The target is a bacterial transposase IS200-like domain-containing protein.

Target sequence: MLHNQIFKKRRSIRLKGYDYSQSGFYFITICTKNMKCIFGEIKNGSMLANQYGKIAGDAWLQTMEIRTNVRLHAFVIMPNHIHGIIEINTSRGELHSPAQEHSPAPTKQTPVPEQQQQKQQRGTSNTVGAIVRGYKASVTRQIKLIDDTIETVWHRNYYEHIIRDERSYENITNYINNNPEKWQADKFHRTGE

Starting minibinder sequence: MDDEDVRFLAEVILDTGIYDGTEASLESARKFLRVKGFSDEEIERIIAEARRIYEERRREARR

This is the structural model for those sequences.
Amino acid sequence: MLHNQIFKKRRSIRLKGYDYSQSGFYFITICTKNMKCIFGEIKNGSMLANQYGKIAGDAWLQTMEIRTNVRLHAFVIMPNHIHGIIEINTSRGELHSPAQEHSPAPTKQTPVPEQQQQKQQRGTSNTVGAIVRGYKASVTRQIKLIDDTIETVWHRNYYEHIIRDERSYENITNYINNNPEKWQADKFHRTGE
Amino acid sequence: MDDEDVRFLAEVILDTGIYDGTEASLESARKFLRVKGFSDEEIERIIAEARRIYEERRREARR
Repeated sequence: MLHNQIFKKRRSIRLKGYDYSQSGFYFITICTKNMKCIFGEIKNGSMLANQYGKIAGDAWLQTMEIRTNVRLHAFVIMPNHIHGIIEINTSRGELHSPAQEHSPAPTKQTPVPEQQQQKQQRGTSNTVGAIVRGYKASVTRQIKLIDDTIETVWHRNYYEHIIRDERSYENITNYINNNPEKWQADKFHRTGE
Repeated sequence: MDDEDVRFLAEVILDTGIYDGTEASLESARKFLRVKGFSDEEIERIIAEARRIYEERRREARR
């Protein structure tokens, strides 16, 4: 309840005509191990976060504080999963950064051959994976500090989808914001955990 | 899972753009539903409904 309401009040407003192809906008879904409802419960269409759910929400918000090229849009902490929109701005440094004019920045572009062996990355997609891994690790560490009986918090995989236009962005935002009201349609609560 | 749940989820994957009518997007939609814990049978019901709605919307857009 409180965390979701606070998060909703901090939603970004997108300007009309924004070209979503200039930035990487990603719809992210992360689920708990075995769909366990460890973050709280839904009552009357509202998420009532417990202590673990508050950790999950706060850690999500900290991503903007840790990563200056990341902006957070709508998100929701559900009892057994999280949805969110992450904006990754790879060209934000064009804010008249001196390094942009000539860019003889020799050491920062360490071209190293080993970076080429990491071709599994796809630009902003590689960055999303790092964000998600860091988020999962942070939440797990904090939960284990207050409950050392918990072995595993997260499902191994997560889902990401690149948002390509304003219509999809709006529809995903609405899906996220309405997720607590539509909890009964989600399979997760029907399985009891 | 009743027909109303199936239709809701089918509309979600269409409206979000996860499924966009292409064959490539079908695999993305299956992955999304699998991550959320749906069984293979439930996934195929939802996919079938999403394809039906997509075609219906396409026909109406041509009017």

All structures and binding outcomes here are computer predictions, and none was measured in the lab.

What happens with V12I+T16I in the binder's first helix? Predicted binding is weaker than for the starting design, which stays the baseline. There, V12 rests against the target's Y175 and T16 against its I172, but the candidate has no reliable docked position. Each change adds nonpolar bulk and T16I also removes a hydroxyl, so crowding is one possible cause.

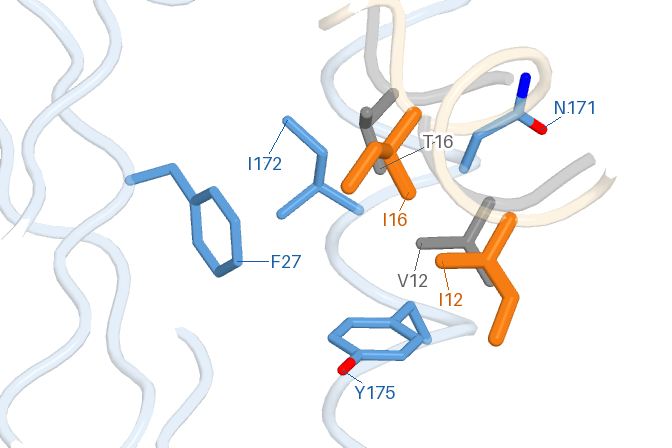
Binder changes V12I+T16I near target F27, N171, I172 and Y175, with old side chains gray, new ones orange and target residues blue. These views use one predicted model apiece and draw its polar contacts as dashes; a bond that most other predictions lack is treated as absent in the text.

How does M1Y+F32V fare? It underperforms badly in silico and is dropped. The binder's M1 has no steady contact with the target, whereas F32, in the second helix, lies against the target's aromatic F27 and Y159. The candidate cannot be placed with confidence. Trading a broad ring for a short valine is the likelier problem, though the tyrosine may contribute.

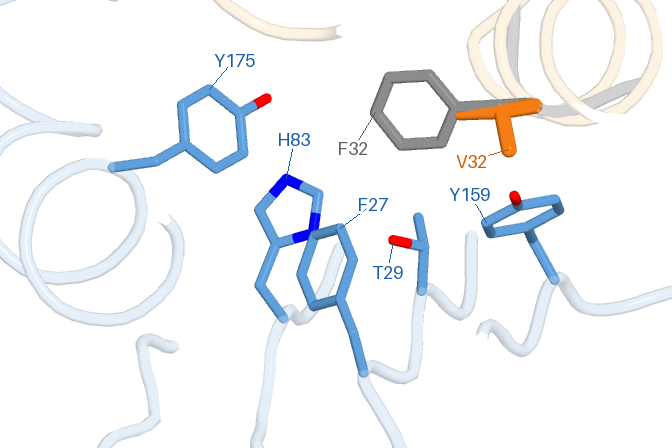
F32V, laid onto the baseline's pose, among target F27, T29, H83, Y159 and Y175.

Can the binder take two conservative changes, T16S+I18L? The pair is predicted to be very harmful. In the baseline, T16 meets the target's I172, and I18, in the following loop, nestles against target F27, Y159 and H161. Serine lacks threonine's methyl group, and leucine branches at a different carbon from isoleucine. No dependable binding arrangement emerges, which suggests that exact shape matters at one or both positions.

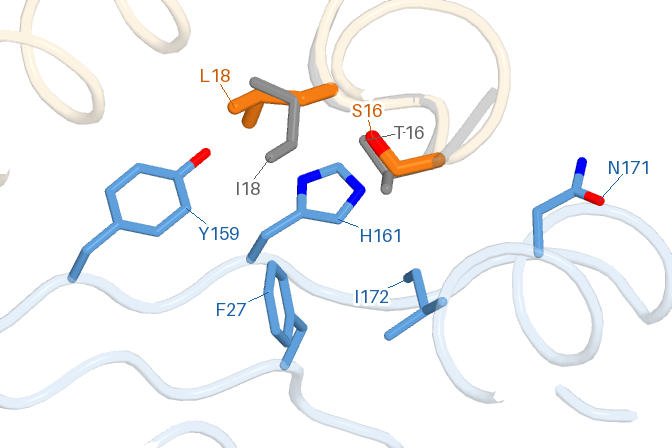
T16S+I18L, laid onto the baseline's pose, near target F27, Y159, H161, N171 and I172.

What about T16Y+K31A? Predicted binding is much weaker, and the placement is again uncertain. Tyrosine puts a large ring where the binder's compact threonine touches target I172. Alanine removes the long lysine chain that runs along target Y159 from the second helix. Too much bulk at one site or too little at the other could explain the result.

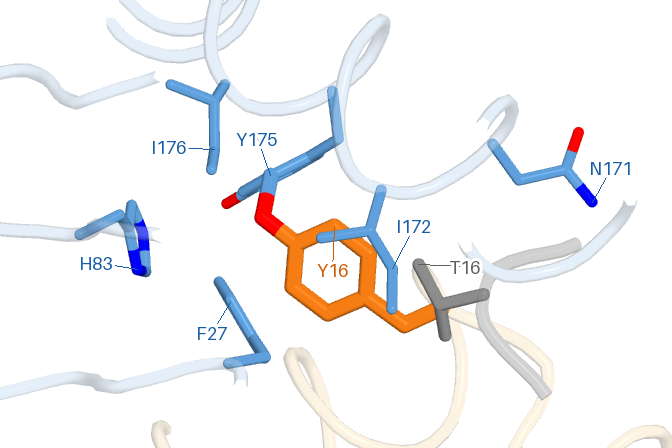
T16Y with target F27, H83, N171, I172, Y175 and I176.

What does F8Y+K31R do? This candidate strongly outperforms the starting design in silico and becomes the baseline. In the binder's first helix, Y8 keeps phenylalanine's contacts with target K182 and A185 while adding a hydroxyl. R31 still lies against target Y159, and arginine's flat, charged end may suit that ring better than lysine's. Elsewhere, the binder's F38 picks up target D186, while its K36 loses target F188. These modest shifts don't fully explain so large a gain, and neither change can take the credit alone.

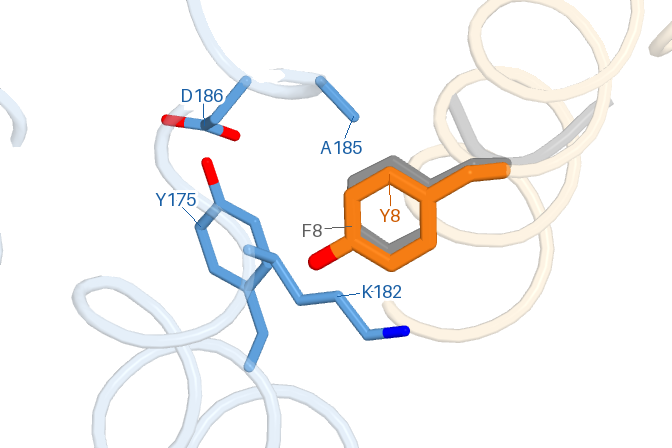
F8Y beside target Y175, K182, A185 and D186.

How does the second helix respond to S28I+F32I? The changes are predicted to be highly harmful, so the baseline stands. Its S28 hydrogen-bonds to target Y159, and its F32 now touches target F27, H83, Y159 and Y175. Isoleucine can supply neither a side-chain hydrogen bond nor a flat aromatic face. Either loss might be why the candidate finds no convincing fit.

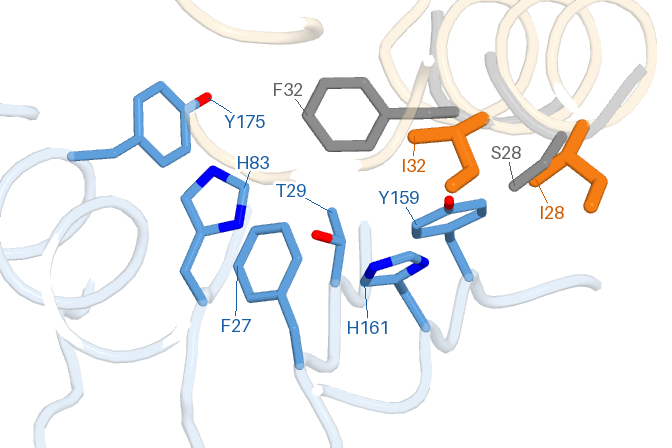
S28I+F32I, laid onto the baseline's pose, with target F27, T29, H83, Y159, H161 and Y175.

And L9F+S28N? Predicted binding is far weaker, although several contacts look richer. In the first helix, F9 presses against target A185 and D186, which leucine only grazes. N28 hydrogen-bonds to both Y159 and H161 of the target, and binder E42 forms a salt bridge with target K187.

Binder K36 also regains target F188, but other contacts disappear: binder D5 with target A185, F32 with H83, and F38 with D186. The larger ring may nudge the binder out of place, though the asparagine cannot be ruled out. The pair is discarded.

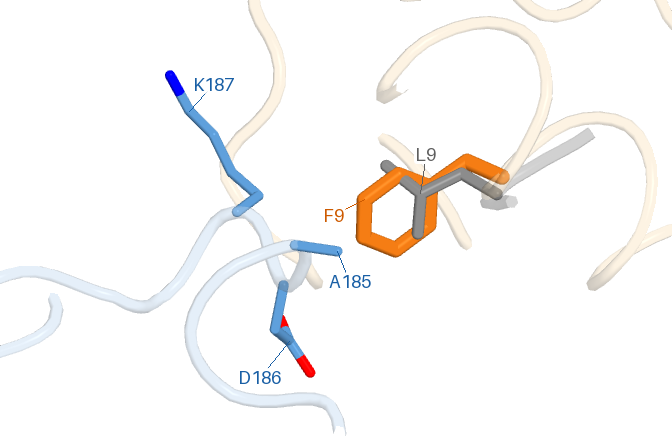
L9F next to target A185, D186 and K187.

What if the arginine moves along the helix, with S28R+R31N? The candidate falls far short of the baseline in silico. R28 touches target Y159 but lacks serine's hydrogen bond to it, and the shorter N31 has no steady target contact. The binder's K36 also stops leaning on target H83. An arginine near Y159 is apparently not enough to make up for the lost interactions.

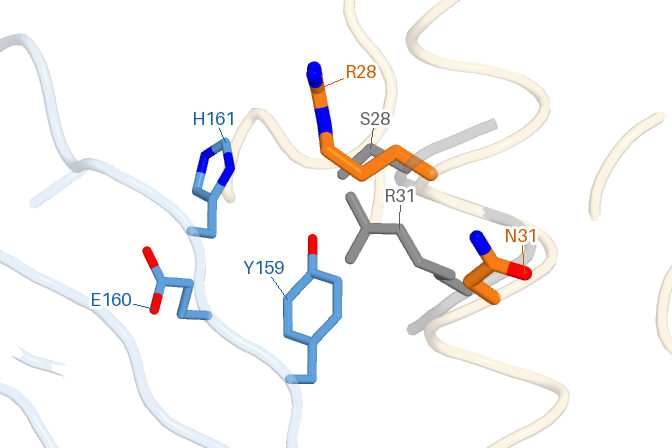
S28R+R31N alongside target Y159, E160 and H161.

How does S28A+F32W turn out? It is predicted to be severely harmful, with no trustworthy placement on the target. Alanine removes the binder hydroxyl that bonds to target Y159. Tryptophan keeps position 32 aromatic, but its double ring may be too large for the space among target F27, H83, Y159 and Y175. The two effects cannot be separated here.

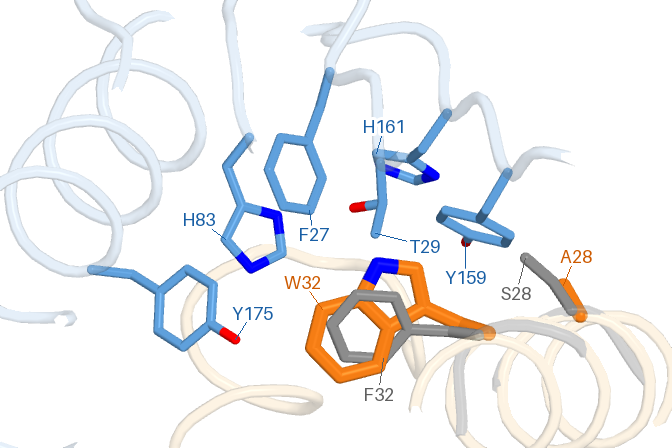
S28A+F32W, laid onto the baseline's pose, amid target F27, T29, H83, Y159, H161 and Y175.

What comes of I18E+F32M? Predicted binding is much weaker, and the docking is unresolved. The baseline's I18 and F32 both cover target F27 and Y159. Glutamate brings a charge to that largely nonpolar patch, where shedding water would be costly, while methionine replaces a rigid ring with a flexible chain. Either could undermine the fit.

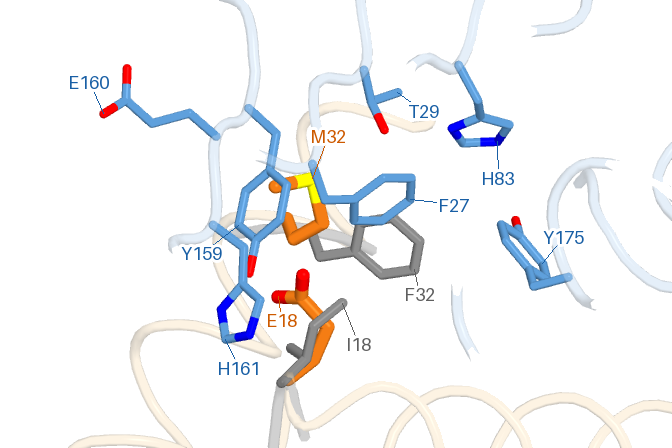
I18E+F32M, laid onto the baseline's pose, near target F27, T29, H83, Y159, E160, H161 and Y175.

What is the effect of D2S+V35I? The pair is predicted to be helpful and joins F8Y+K31R in the new baseline. The binder's position 2 has no steady target contact before or after. In the second helix, V35 touches only target Y159, whereas I35, one carbon larger, also reaches target C31 and Y158. Binder F38 shifts from target K187 to H189. Better filling of the space around position 35 is the natural reading, although V35I is not tested alone.

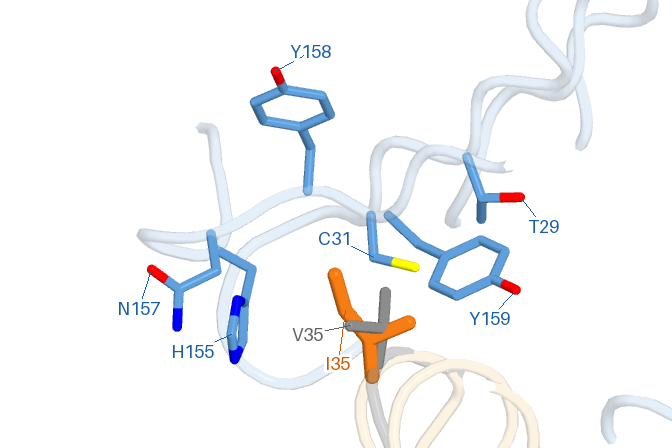
V35I with target T29, C31, H155, N157, Y158 and Y159.

Where does I18A+F32M land? It underperforms the baseline by a wide margin in silico. The binder's A18 loses target F27 and only brushes Y159 and H161. M32 keeps target Y159 but gives up F27, H83 and Y175. Binder T16 gains a contact with target F27 and a backbone hydrogen bond to H161, yet S28 and R31 lose their hold on target Y159, and F38 leaves H189. Trimming these central side chains seems to loosen their neighbors too.

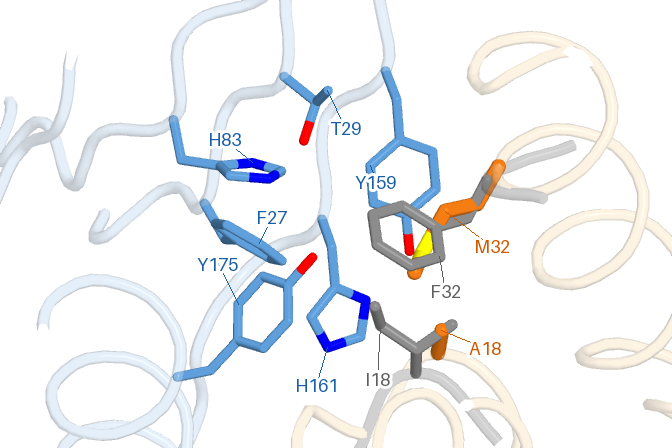
I18A+F32M among target F27, T29, H83, Y159, H161 and Y175.

What happens when Y8F+I35V restores two starting residues? Predicted binding is far weaker, so Y8 and I35 stay. The binder loses the hydroxyl near target K182 and A185, along with the extra carbon that extends its reach to target C31 and Y158. At least one of these seems to matter, since S2 and R31 remain. The contacts don't explain why this candidate lacks a reliable placement when the starting design, also with F8 and V35, has one.

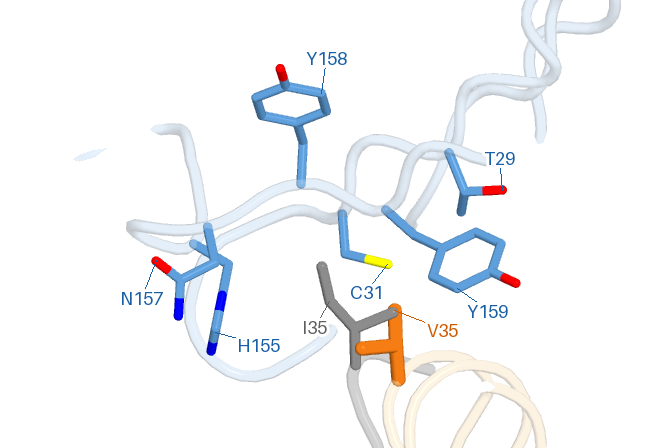
I35V beside target T29, C31, H155, N157, Y158 and Y159.

How does V12T+R31I compare? This pair is predicted to be harmful and is left behind. The binder's T12 still touches target Y175 and I31 still touches target Y159, but binder F38 and E42 both lose target H189. Threonine places a polar group where valine offers a methyl, and isoleucine lacks arginine's length and charge. Either may make a poorer partner for a tyrosine ring, even while staying in contact.

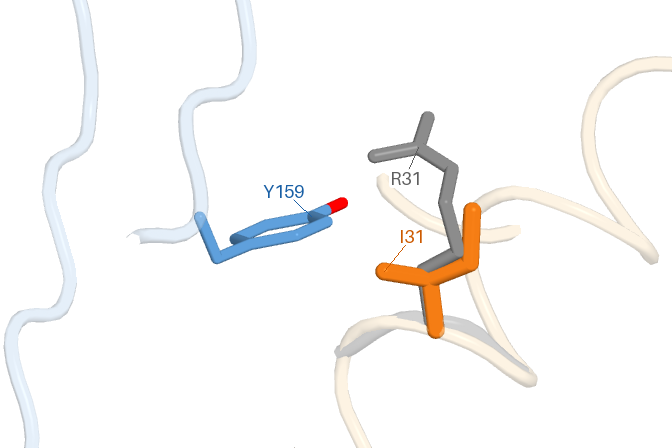
R31I next to target Y159.

Does L9M+S28D make a difference? It is predicted to be harmless but brings no clear gain, so the baseline is kept. The binder's M9, like leucine, only skims target A185 and D186. D28 preserves the hydrogen bond to target Y159, rests against that residue, and adds a hydrogen bond to target H161. Asparagine bonds to the same partners in L9F+S28N, which hints that F9 is the trouble in that candidate, though the baselines differ.

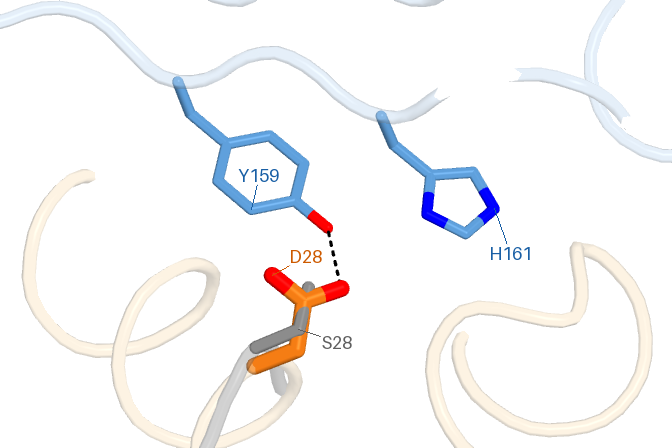
S28D with target Y159 and H161.

The best design overall carries D2S+F8Y+K31R+V35I. Its predicted binding is far stronger than the starting design's, and its interface is modelled with confidence.

Final sequence: MSDEDVRYLAEVILDTGIYDGTEASLESARRFLRIKGFSDEEIERIIAEARRIYEERRREARR

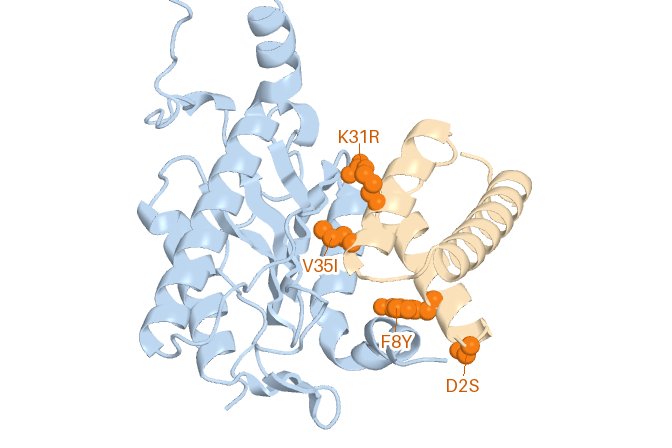
The whole final complex, with the target pale blue, the binder pale orange and side chains that differ from the start as orange spheres.

So what does this target want? The predictions favor close, mostly nonpolar coverage of its F27 and Y159, centered on the binder's I18 and F32. Around target Y159, they favor a small hydrogen-bonding serine or aspartate at binder position 28, arginine at 31, and isoleucine at 35, which also reaches target C31 and Y158.

Along the binder's first helix, the preferred residues are Y8 against target K182 and A185, V12 against Y175, and T16 against I172, with leucine or methionine at position 9. Binder K36 adds hydrogen bonds to target H81 and H83 and a salt bridge to D186, D15 meets target N171, and F38 and E42 rest against target H189. Those four binder positions are never varied, so their importance is untested.

Because every candidate pairs two changes, these preferences are inferences. The predictions argue against replacing I18 or F32, resizing T16, shortening R31, putting a ring at position 9, or losing the hydrogen bond at 28. They favor modest extensions that preserve the central contacts, and an extra contact alone is no guarantee of stronger predicted binding.